# Shaping a minibinder against a SiaC family protein

Our target is a protein from Cytophagales that contains a SiaC family regulatory phosphoprotein domain; the sequence here may cover just one domain. The site is a helical surface where nonpolar side chains lie among charged ones.

The target: MKSLEIEESYYSPRISFDVRHNEFVISGESYLEHAYEFYKPVINWLEQYLKNNKNPLTIQFQLTYFNTPSSGMIFTILKMLEEYQQAQHIPIKIAWFVSPNNEELLAEGEMFKEDFPTLPFEFKIPTMVA

Our starting minibinder, 73 residues long: MAEEDEENEERIRRLEELIEEVKEQGYSENDEAQFVRFRVRAAAKRGRYAIDDDQYEHFVSILERLLEEARER

The predicted pose of the binder on its target:
């Protein structure tokens, strides 16, 4: 299956799902009012990829900001990943990148971790210190 | 009790009522309904996860839309 690459825009994040290197990154800022239109193809790609995937998978969230509609779409992605892990017994890991100074983003990550207790969350500091 | 605590408690109570109505209409597995339910649960843990005005407006709009869809079926 081909990798998914979407360049960031003024109000949407970068998507880089690199199948060859087993590296799956969502990065930047998500200000989308109509978040479904942007994230639906991302979710569809992941659904298709997961049908045949046998490898452990880490999804890296390197978002520095996201609005509430985007948060709802992230929730949908995480729910799909939890269901896949349970159904296929393939390990899934979530890497949540957040500066220690960003209390709101940290709180969002902690809420998602509580929402999906069977998905391992790793909280990581970005390469740029905020 | 403080007025802000009463306001947050009323928001939680209102959202919980809407969540229960949405659930009764068969939307308990809907991703948007679950998202709101989980955020309301986090807010009920007092102190860190209060629901601000923009979040409340968004959550209510989701739940009311789902209820309207149910009425039109």
């Amino acid at each position: 299956m081909k990798s998914l690459e979407i360049e960031e825009s003024y109000y949407s994040p970068r998507i880089s799902f690199d199948v060859r290197h087993n590296e799956f990154v969502i990065s930047g800022e998500s200000y989308l009012e109509h978040a479904y239109e942007f994230y639906k193809p991302v979710i569809n790609w992941l659904e298709q990829y997961l049908k045949n995937n046998k490898n452990p998978l880490t999804i890296q969230f390197q978002l520095t900001y996201f609005n509430t509609p985007s948060s709802g779409m992230i929730f949908t992605i995480l729910k799909m990943l939890e269901e896949y892990q349970q159904a296929q017994h393939i390990p899934i890991k979530i890497a949540w990148f957040v500066s220690p100074n960003n209390e709101e983003l940290l709180a969002e990550g902690e809420m998602f971790k509580e929402d999906f207790p069977t998905l391992p969350f790793e909280f990581k500091i970005p390469t740029m210190v905020a | 009790m403080a007025e802000e605590d009463e306001e947050n408690e009323e928001r939680i109570r209102r959202l919980e009522e809407l969540i229960e109505e949405v659930k009764e209409q068969g939307y308990s597995e809907n991703d948007e309904a679950q998202f709101v339910r989980f955020r309301v649960r986090a807010a009920a843990k007092r102190g860190r996860y209060a629901i601000d005005d923009d979040q409340y407006e968004h959550f209510v709009s989701i739940l009311e839309r789902l209820l309207e869809e149910a009425r039109e079926r």

One stretch of the target's site runs from Thr68 to Lys79 and includes Phe75. The other, from Glu103 to Asp115, sets Ala107, Met111 and Phe112 among acidic residues. Every structure and binding effect we discuss is a computational prediction, with nothing measured. Each candidate carries substitutions in the binder and is made from, and compared with, the running best.

## Helix 2 and its neighbours

We begin with Glu29Ile, in the loop before helix 2, and Arg39Phe, in the helix itself. The modelled interaction gets much weaker. Originally, the backbone of Glu29 hydrogen-bonds to the target's Lys79, while Arg39 lies against Met111 and Phe112 and forms a salt bridge with Asp115. The candidate has no reliable pose. Removing a positive charge beside an acidic surface may be costly, but we cannot separate the substitutions.

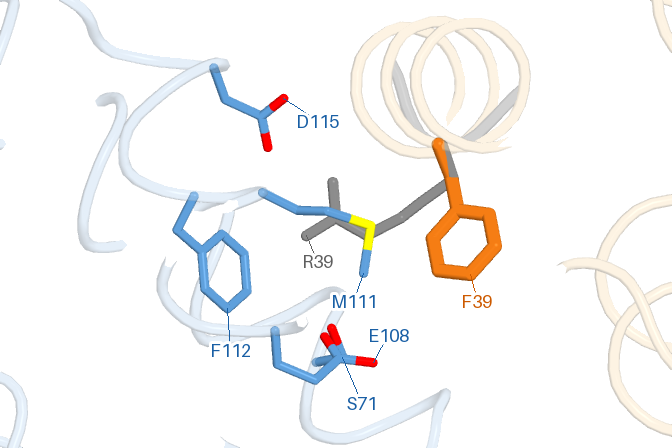
Arg39Phe overlaid on the earlier pose near target Glu108, Met111, Phe112 and Asp115, with the old side chain gray, the new one orange and target residues blue. Throughout, dashed lines are the polar contacts of just the one model drawn; only those that persist from model to model count as bonds in the text.

Next comes Gln55Ser in helix 3, and the modelled interaction weakens sharply. Gln55 only grazes the target's Thr68, yet with the shorter serine the binder cannot be placed with confidence. So faint a contact does not explain the loss.

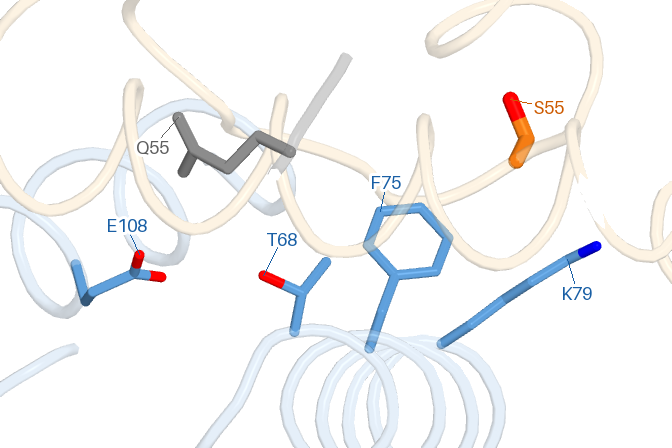
Gln55Ser overlaid on the earlier pose, with target Thr68, Phe75, Lys79 and Glu108.

Phe38Leu with Arg39Gln, both in helix 2, makes the modelled interaction far weaker. Phe38 had rested against the target's Phe75 and Asp115, and Arg39 had supplied the charge pairing with Asp115. A ring and a charge disappear together, and either could be why no dependable pose emerges.

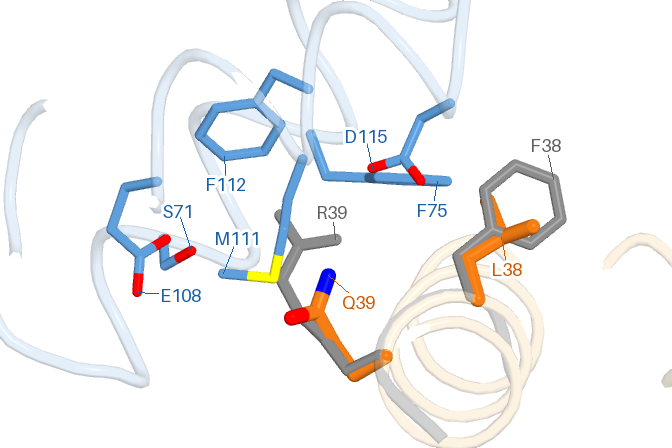
Phe38Leu and Arg39Gln overlaid on the earlier pose, near target Phe75, Met111, Phe112 and Asp115.

With Gln34Ser, earlier in that helix, the modelled interaction gets weaker. Like glutamine, serine touches the target's Phe75 and hydrogen-bonds to Lys79. The differences lie elsewhere: binder Phe38 gains Met111 and Phe112, while Arg39 loses Phe112 and its salt bridge to Asp115. Perhaps the shorter side chain lets the helix settle less favorably.

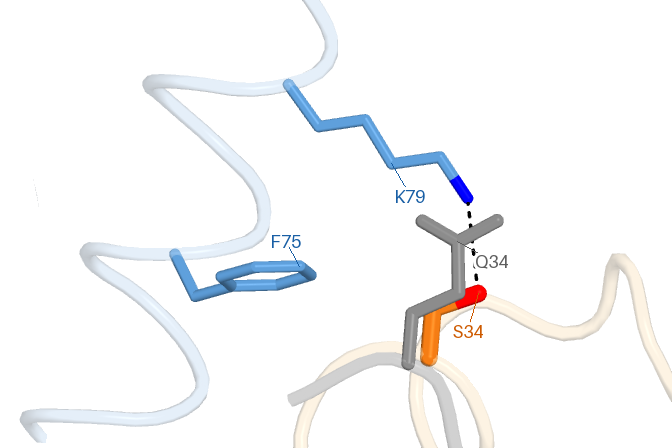
Gln34Ser beside target Phe75 and Lys79.

Now try Phe38Trp alone. The modelled interaction is much weaker, and the predicted pose becomes uncertain. Tryptophan's double ring may be too bulky for the space phenylalanine occupies by the target's Phe75 and Asp115. The starting design is still the running best.

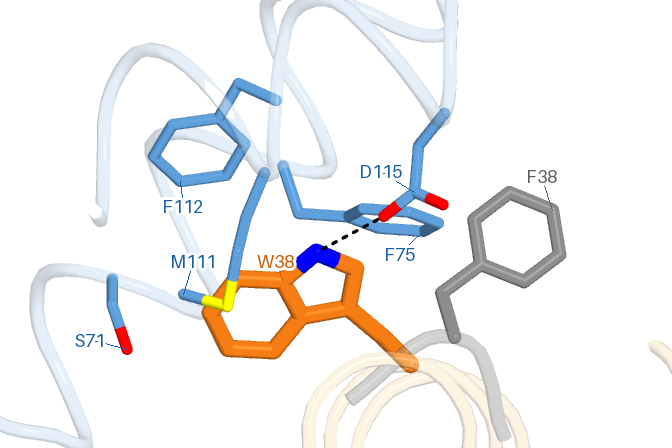
Phe38Trp among target Ser71, Phe75, Met111, Phe112 and Asp115.

## The Lys79 and Thr68 edges

Asp31Thr in helix 2, paired with His58Phe in helix 3, makes the modelled interaction much stronger. Asp31 had a salt bridge to the target's Lys79; threonine instead nestles against Phe75 and Thr76. Phe58 covers Thr68 and Pro69 as histidine did, but with a more hydrophobic ring. Meanwhile, binder Phe38 gains Met111 and Phe112, Arg39 leaves Phe112, and Glu29 and Gln34 lose their hydrogen bonds to Lys79.

Better nonpolar packing plausibly outweighs the lost polar contacts, although neither substitution can claim the credit alone. Both go forward in the new running best.

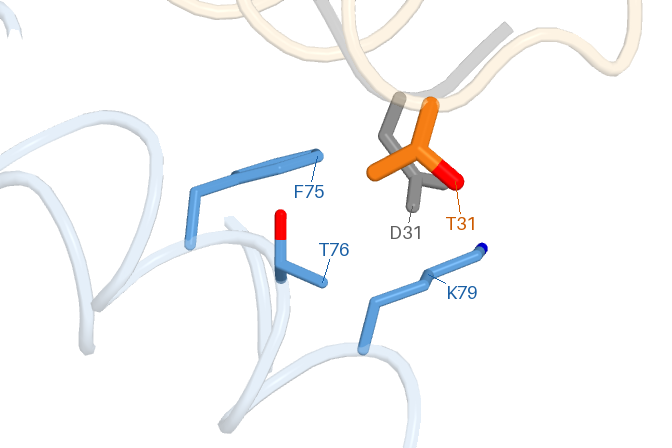
Asp31Thr beside target Phe75, Thr76 and Lys79.

## The loop after helix 2

Arg46Tyr, in this loop, weakens the modelled interaction. Arginine forms a salt bridge with the target's Glu114, which tyrosine merely brushes. In this setting, the ring seems to find nothing that repays the lost charge pair.

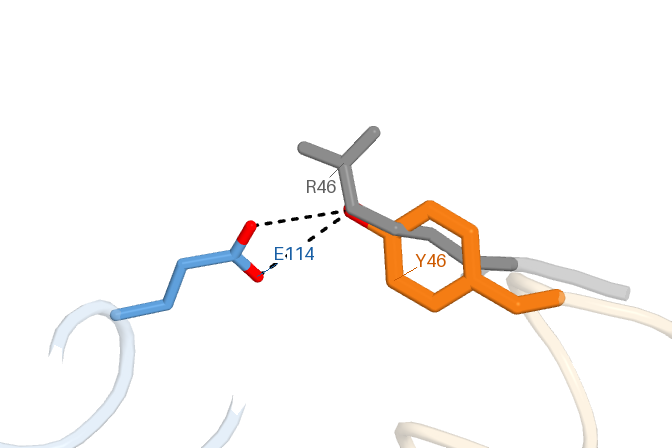
Arg46Tyr near target Glu114.

A little further along, Tyr49Phe makes the modelled interaction stronger. Tyrosine lies against the target's Ala107 and Met111; phenylalanine keeps both and adds Glu108. The only chemical difference is a hydroxyl, so we can infer that the ring settles more easily without a polar group to accommodate. Phe49 joins the running best.

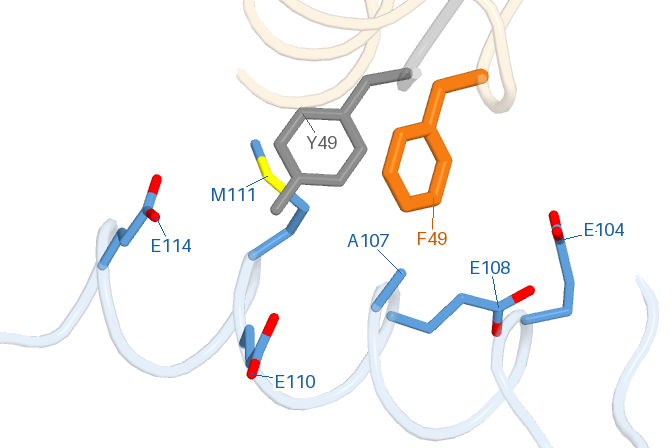
Tyr49Phe near target Ala107, Glu108 and Met111.

Combine Arg46Lys with Phe49Leu, and the modelled interaction gets weaker. Arg46, by now bridging to the target's Glu110 and Glu114, gives way to a lysine with no lasting contact. Leu49 retains Ala107 but loses Glu108 and Met111. Keeping the charge at one position and the hydrophobicity at the other is apparently insufficient; shape and reach may matter at either.

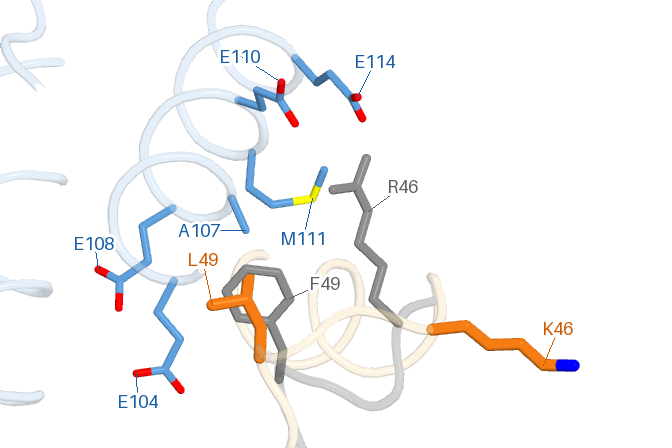
Arg46Lys and Phe49Leu near target Ala107, Glu108, Glu110, Met111 and Glu114.

## The aromatic side chains and their surroundings

Back in helix 2, Phe35Trp with Phe38Tyr leaves the modelled interaction far weaker. Trp35 keeps phenylalanine's contacts with the target's Ser71, Gly72 and Phe75, adding Thr68 and a hydrogen bond to Ser71. Tyr38 keeps Phe75, Met111, Phe112 and Asp115 and hydrogen-bonds to the Phe112 backbone. Binder Arg39 even gains a salt bridge to Glu108.

These gains do not explain the result. The larger rings may crowd the interface, or their polar groups may be costly to bury.

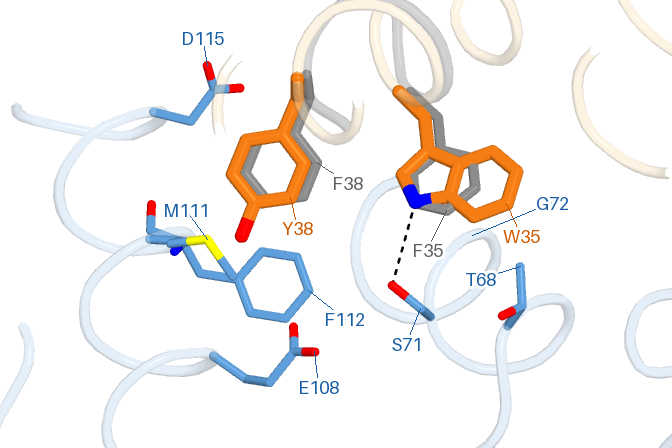
Phe35Trp and Phe38Tyr near target Thr68, Ser71, Gly72, Met111, Phe112 and Asp115.

Phe59Leu, in helix 3, leaves the modelled interaction about the same. Leucine gives up the ring's contact with the target's Thr68, but binder Phe35 picks it up. Arg39 gains a salt bridge to Glu108 as Arg46 loses one to Glu114. These exchanges may roughly cancel, and the running best keeps Phe59.

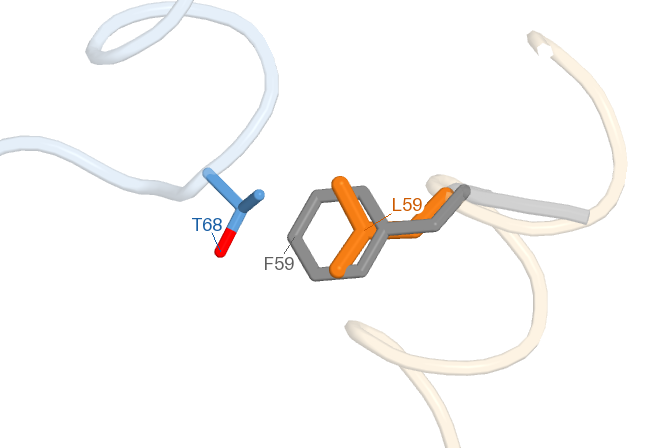
Phe59Leu near target Thr68.

The next candidate combines Phe38His and Ala42Met in helix 2 with Arg46Tyr in the loop. The modelled interaction gets stronger. His38 preserves phenylalanine's packing and adds a hydrogen bond to the target's Asp115, which suits a small polar ring between nonpolar and acidic neighbours. Met42 reaches Glu108 as well as the Met111 that alanine touched. Tyr46 trades arginine's salt bridges for contact with Ala107 and Met111.

Around them, binder Arg41 meets Met111 and pairs with Glu114, Arg39 pairs with Glu108, and Phe49 loses Met111. Recall that Arg46Tyr alone weakened the modelled interaction. Here the ring finds a surface to rest on and Arg41 takes over Glu114, so its effect probably depends on its neighbours. All three substitutions enter the running best, with the credit undivided.

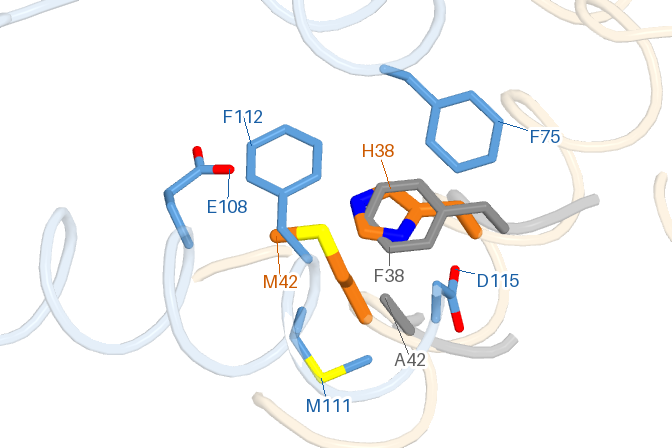
Phe38His and Ala42Met among target Phe75, Glu108, Met111, Phe112 and Asp115.

With His38Tyr and Met42His in helix 2, plus Arg48Gln in the loop, the modelled interaction weakens. Tyr38 packs as histidine did, but hydrogen-bonds to the target's Phe112 backbone instead of Asp115. His42 keeps Met111 and exchanges Glu108 for Glu114. Arg48 had paired with Glu103 and leaned on Glu104, whereas glutamine holds neither.

Binder Arg39 also loses Glu108, Arg41 loses Met111, and Tyr46 loses Ala107. Reduced charge pairing and looser packing are both plausible causes.

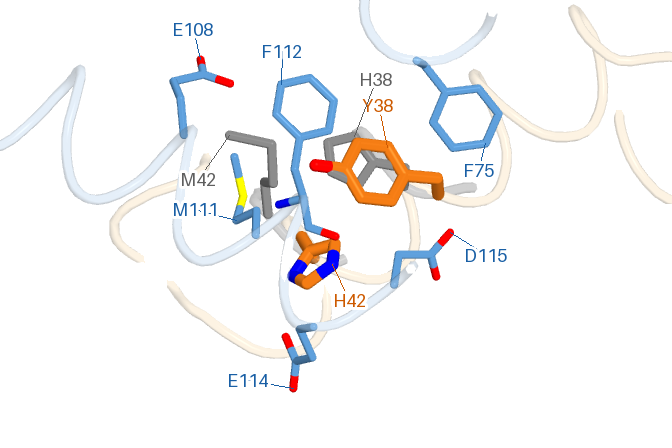
His38Tyr and Met42His near target Phe75, Glu108, Met111, Phe112, Glu114 and Asp115.

## Along the helices and the loop

Arg37Glu and Ala44Arg, both in helix 2, make little difference to the modelled interaction. Neither position has a persistent target contact before or after, which probably explains the tolerance, although binder Met42 slips off Glu108. The running best stays.

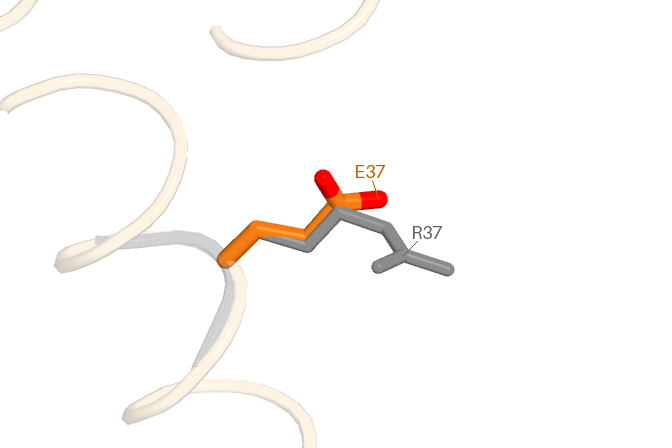
Arg37Glu, with no target residue close enough to draw.

For Asp5Gln in helix 1 with Gly47Pro in the loop, the modelled interaction is essentially unchanged. Old and new residues alike make no steady contact with the target, and the loop appears to accept the stiffer proline. Neither is carried forward.

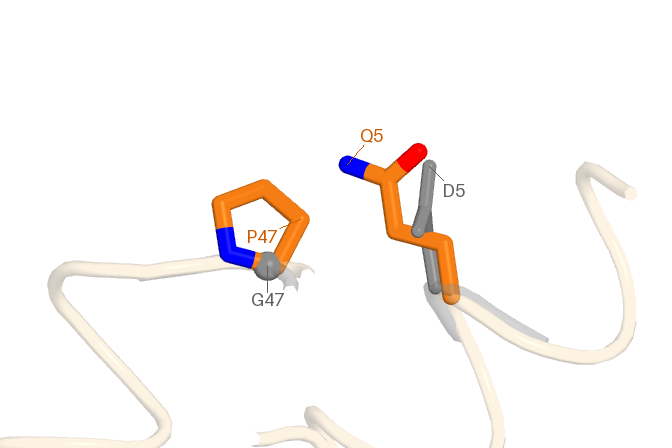
Asp5Gln and Gly47Pro, with no target residue within drawing range.

Arg14Glu reverses a charge in helix 1, and the modelled interaction holds about level. Neither side chain engages the target, so this charge is presumably too remote to matter. We keep Arg14.

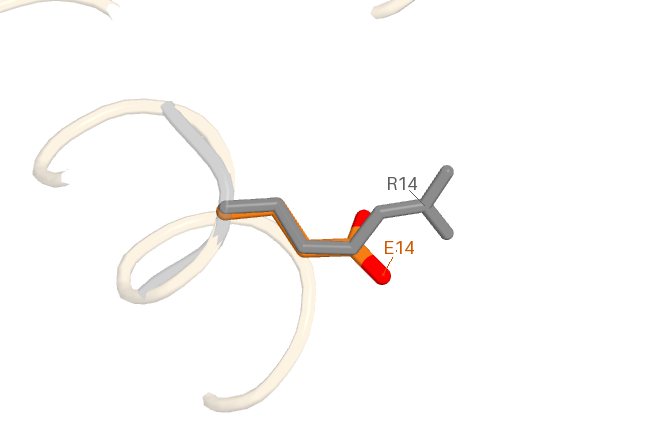
Arg14Glu, with no target residue near enough to show.

Phe49Tyr puts the hydroxyl back on the loop's ring, and the modelled interaction gets much weaker. Phenylalanine now spans the target's Glu104, Ala107 and Glu108; tyrosine retains only Ala107. This agrees with the earlier change in the opposite direction and suggests that the hydroxyl keeps the ring from seating fully.

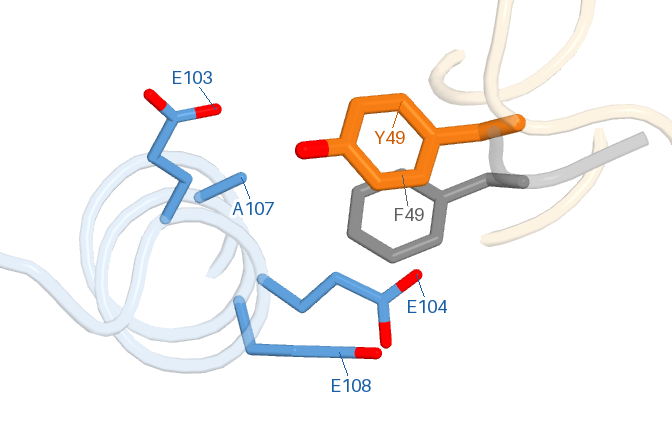
Phe49Tyr near target Glu103, Glu104, Ala107 and Glu108.

## The whole interface

The best design overall carries Asp31Thr, Phe38His, Ala42Met, Arg46Tyr, Tyr49Phe and His58Phe. Its modelled interaction is far stronger than the starting design's, and its interface is confidently predicted.

Its sequence: MAEEDEENEERIRRLEELIEEVKEQGYSENTEAQFVRHRVRMAAKYGRFAIDDDQYEFFVSILERLLEEARER

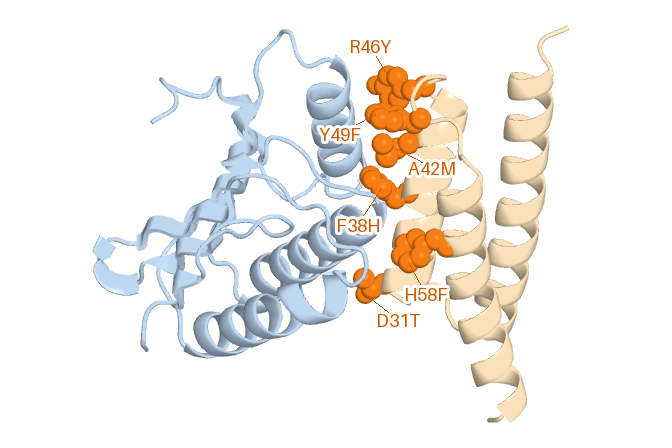
The final complex, with the target pale blue, the binder pale orange and side chains that differ from the start as orange spheres.

So what does this target want? The predictions favor close packing around its Phe75, supplied by the binder's small Thr31, longer polar Gln34 and aromatic Phe35. In the final model, Thr31, Gln34 and the Glu29 backbone also hydrogen-bond to Lys79. At the target's Thr68 and Pro69, they favor hydrophobic Phe58, with Gln55 hydrogen-bonding to Thr68. Binder position 59 tolerates leucine.

Toward the target's Ala107 and Met111, the predictions favor a compact ring at binder position 38, where histidine also bonds to Asp115, accompanied by Met42 and Tyr46. The clearest single preference is for phenylalanine over tyrosine at 49. Positive side chains meet the surrounding acids: binder Arg39 pairs with Glu108, Arg41 with Glu114 and Asp115, Lys45 with Glu114, and Arg48 with Glu103.

The predictions argue against tryptophan at binder position 38, a hydroxyl on the ring at 49, serine at 34 or 55, and Tyr46 without its accompanying substitutions. On the less direct evidence of combined substitutions, they also discourage tryptophan at 35, leucine or tyrosine at 38, and giving up the arginines at 39 and 48.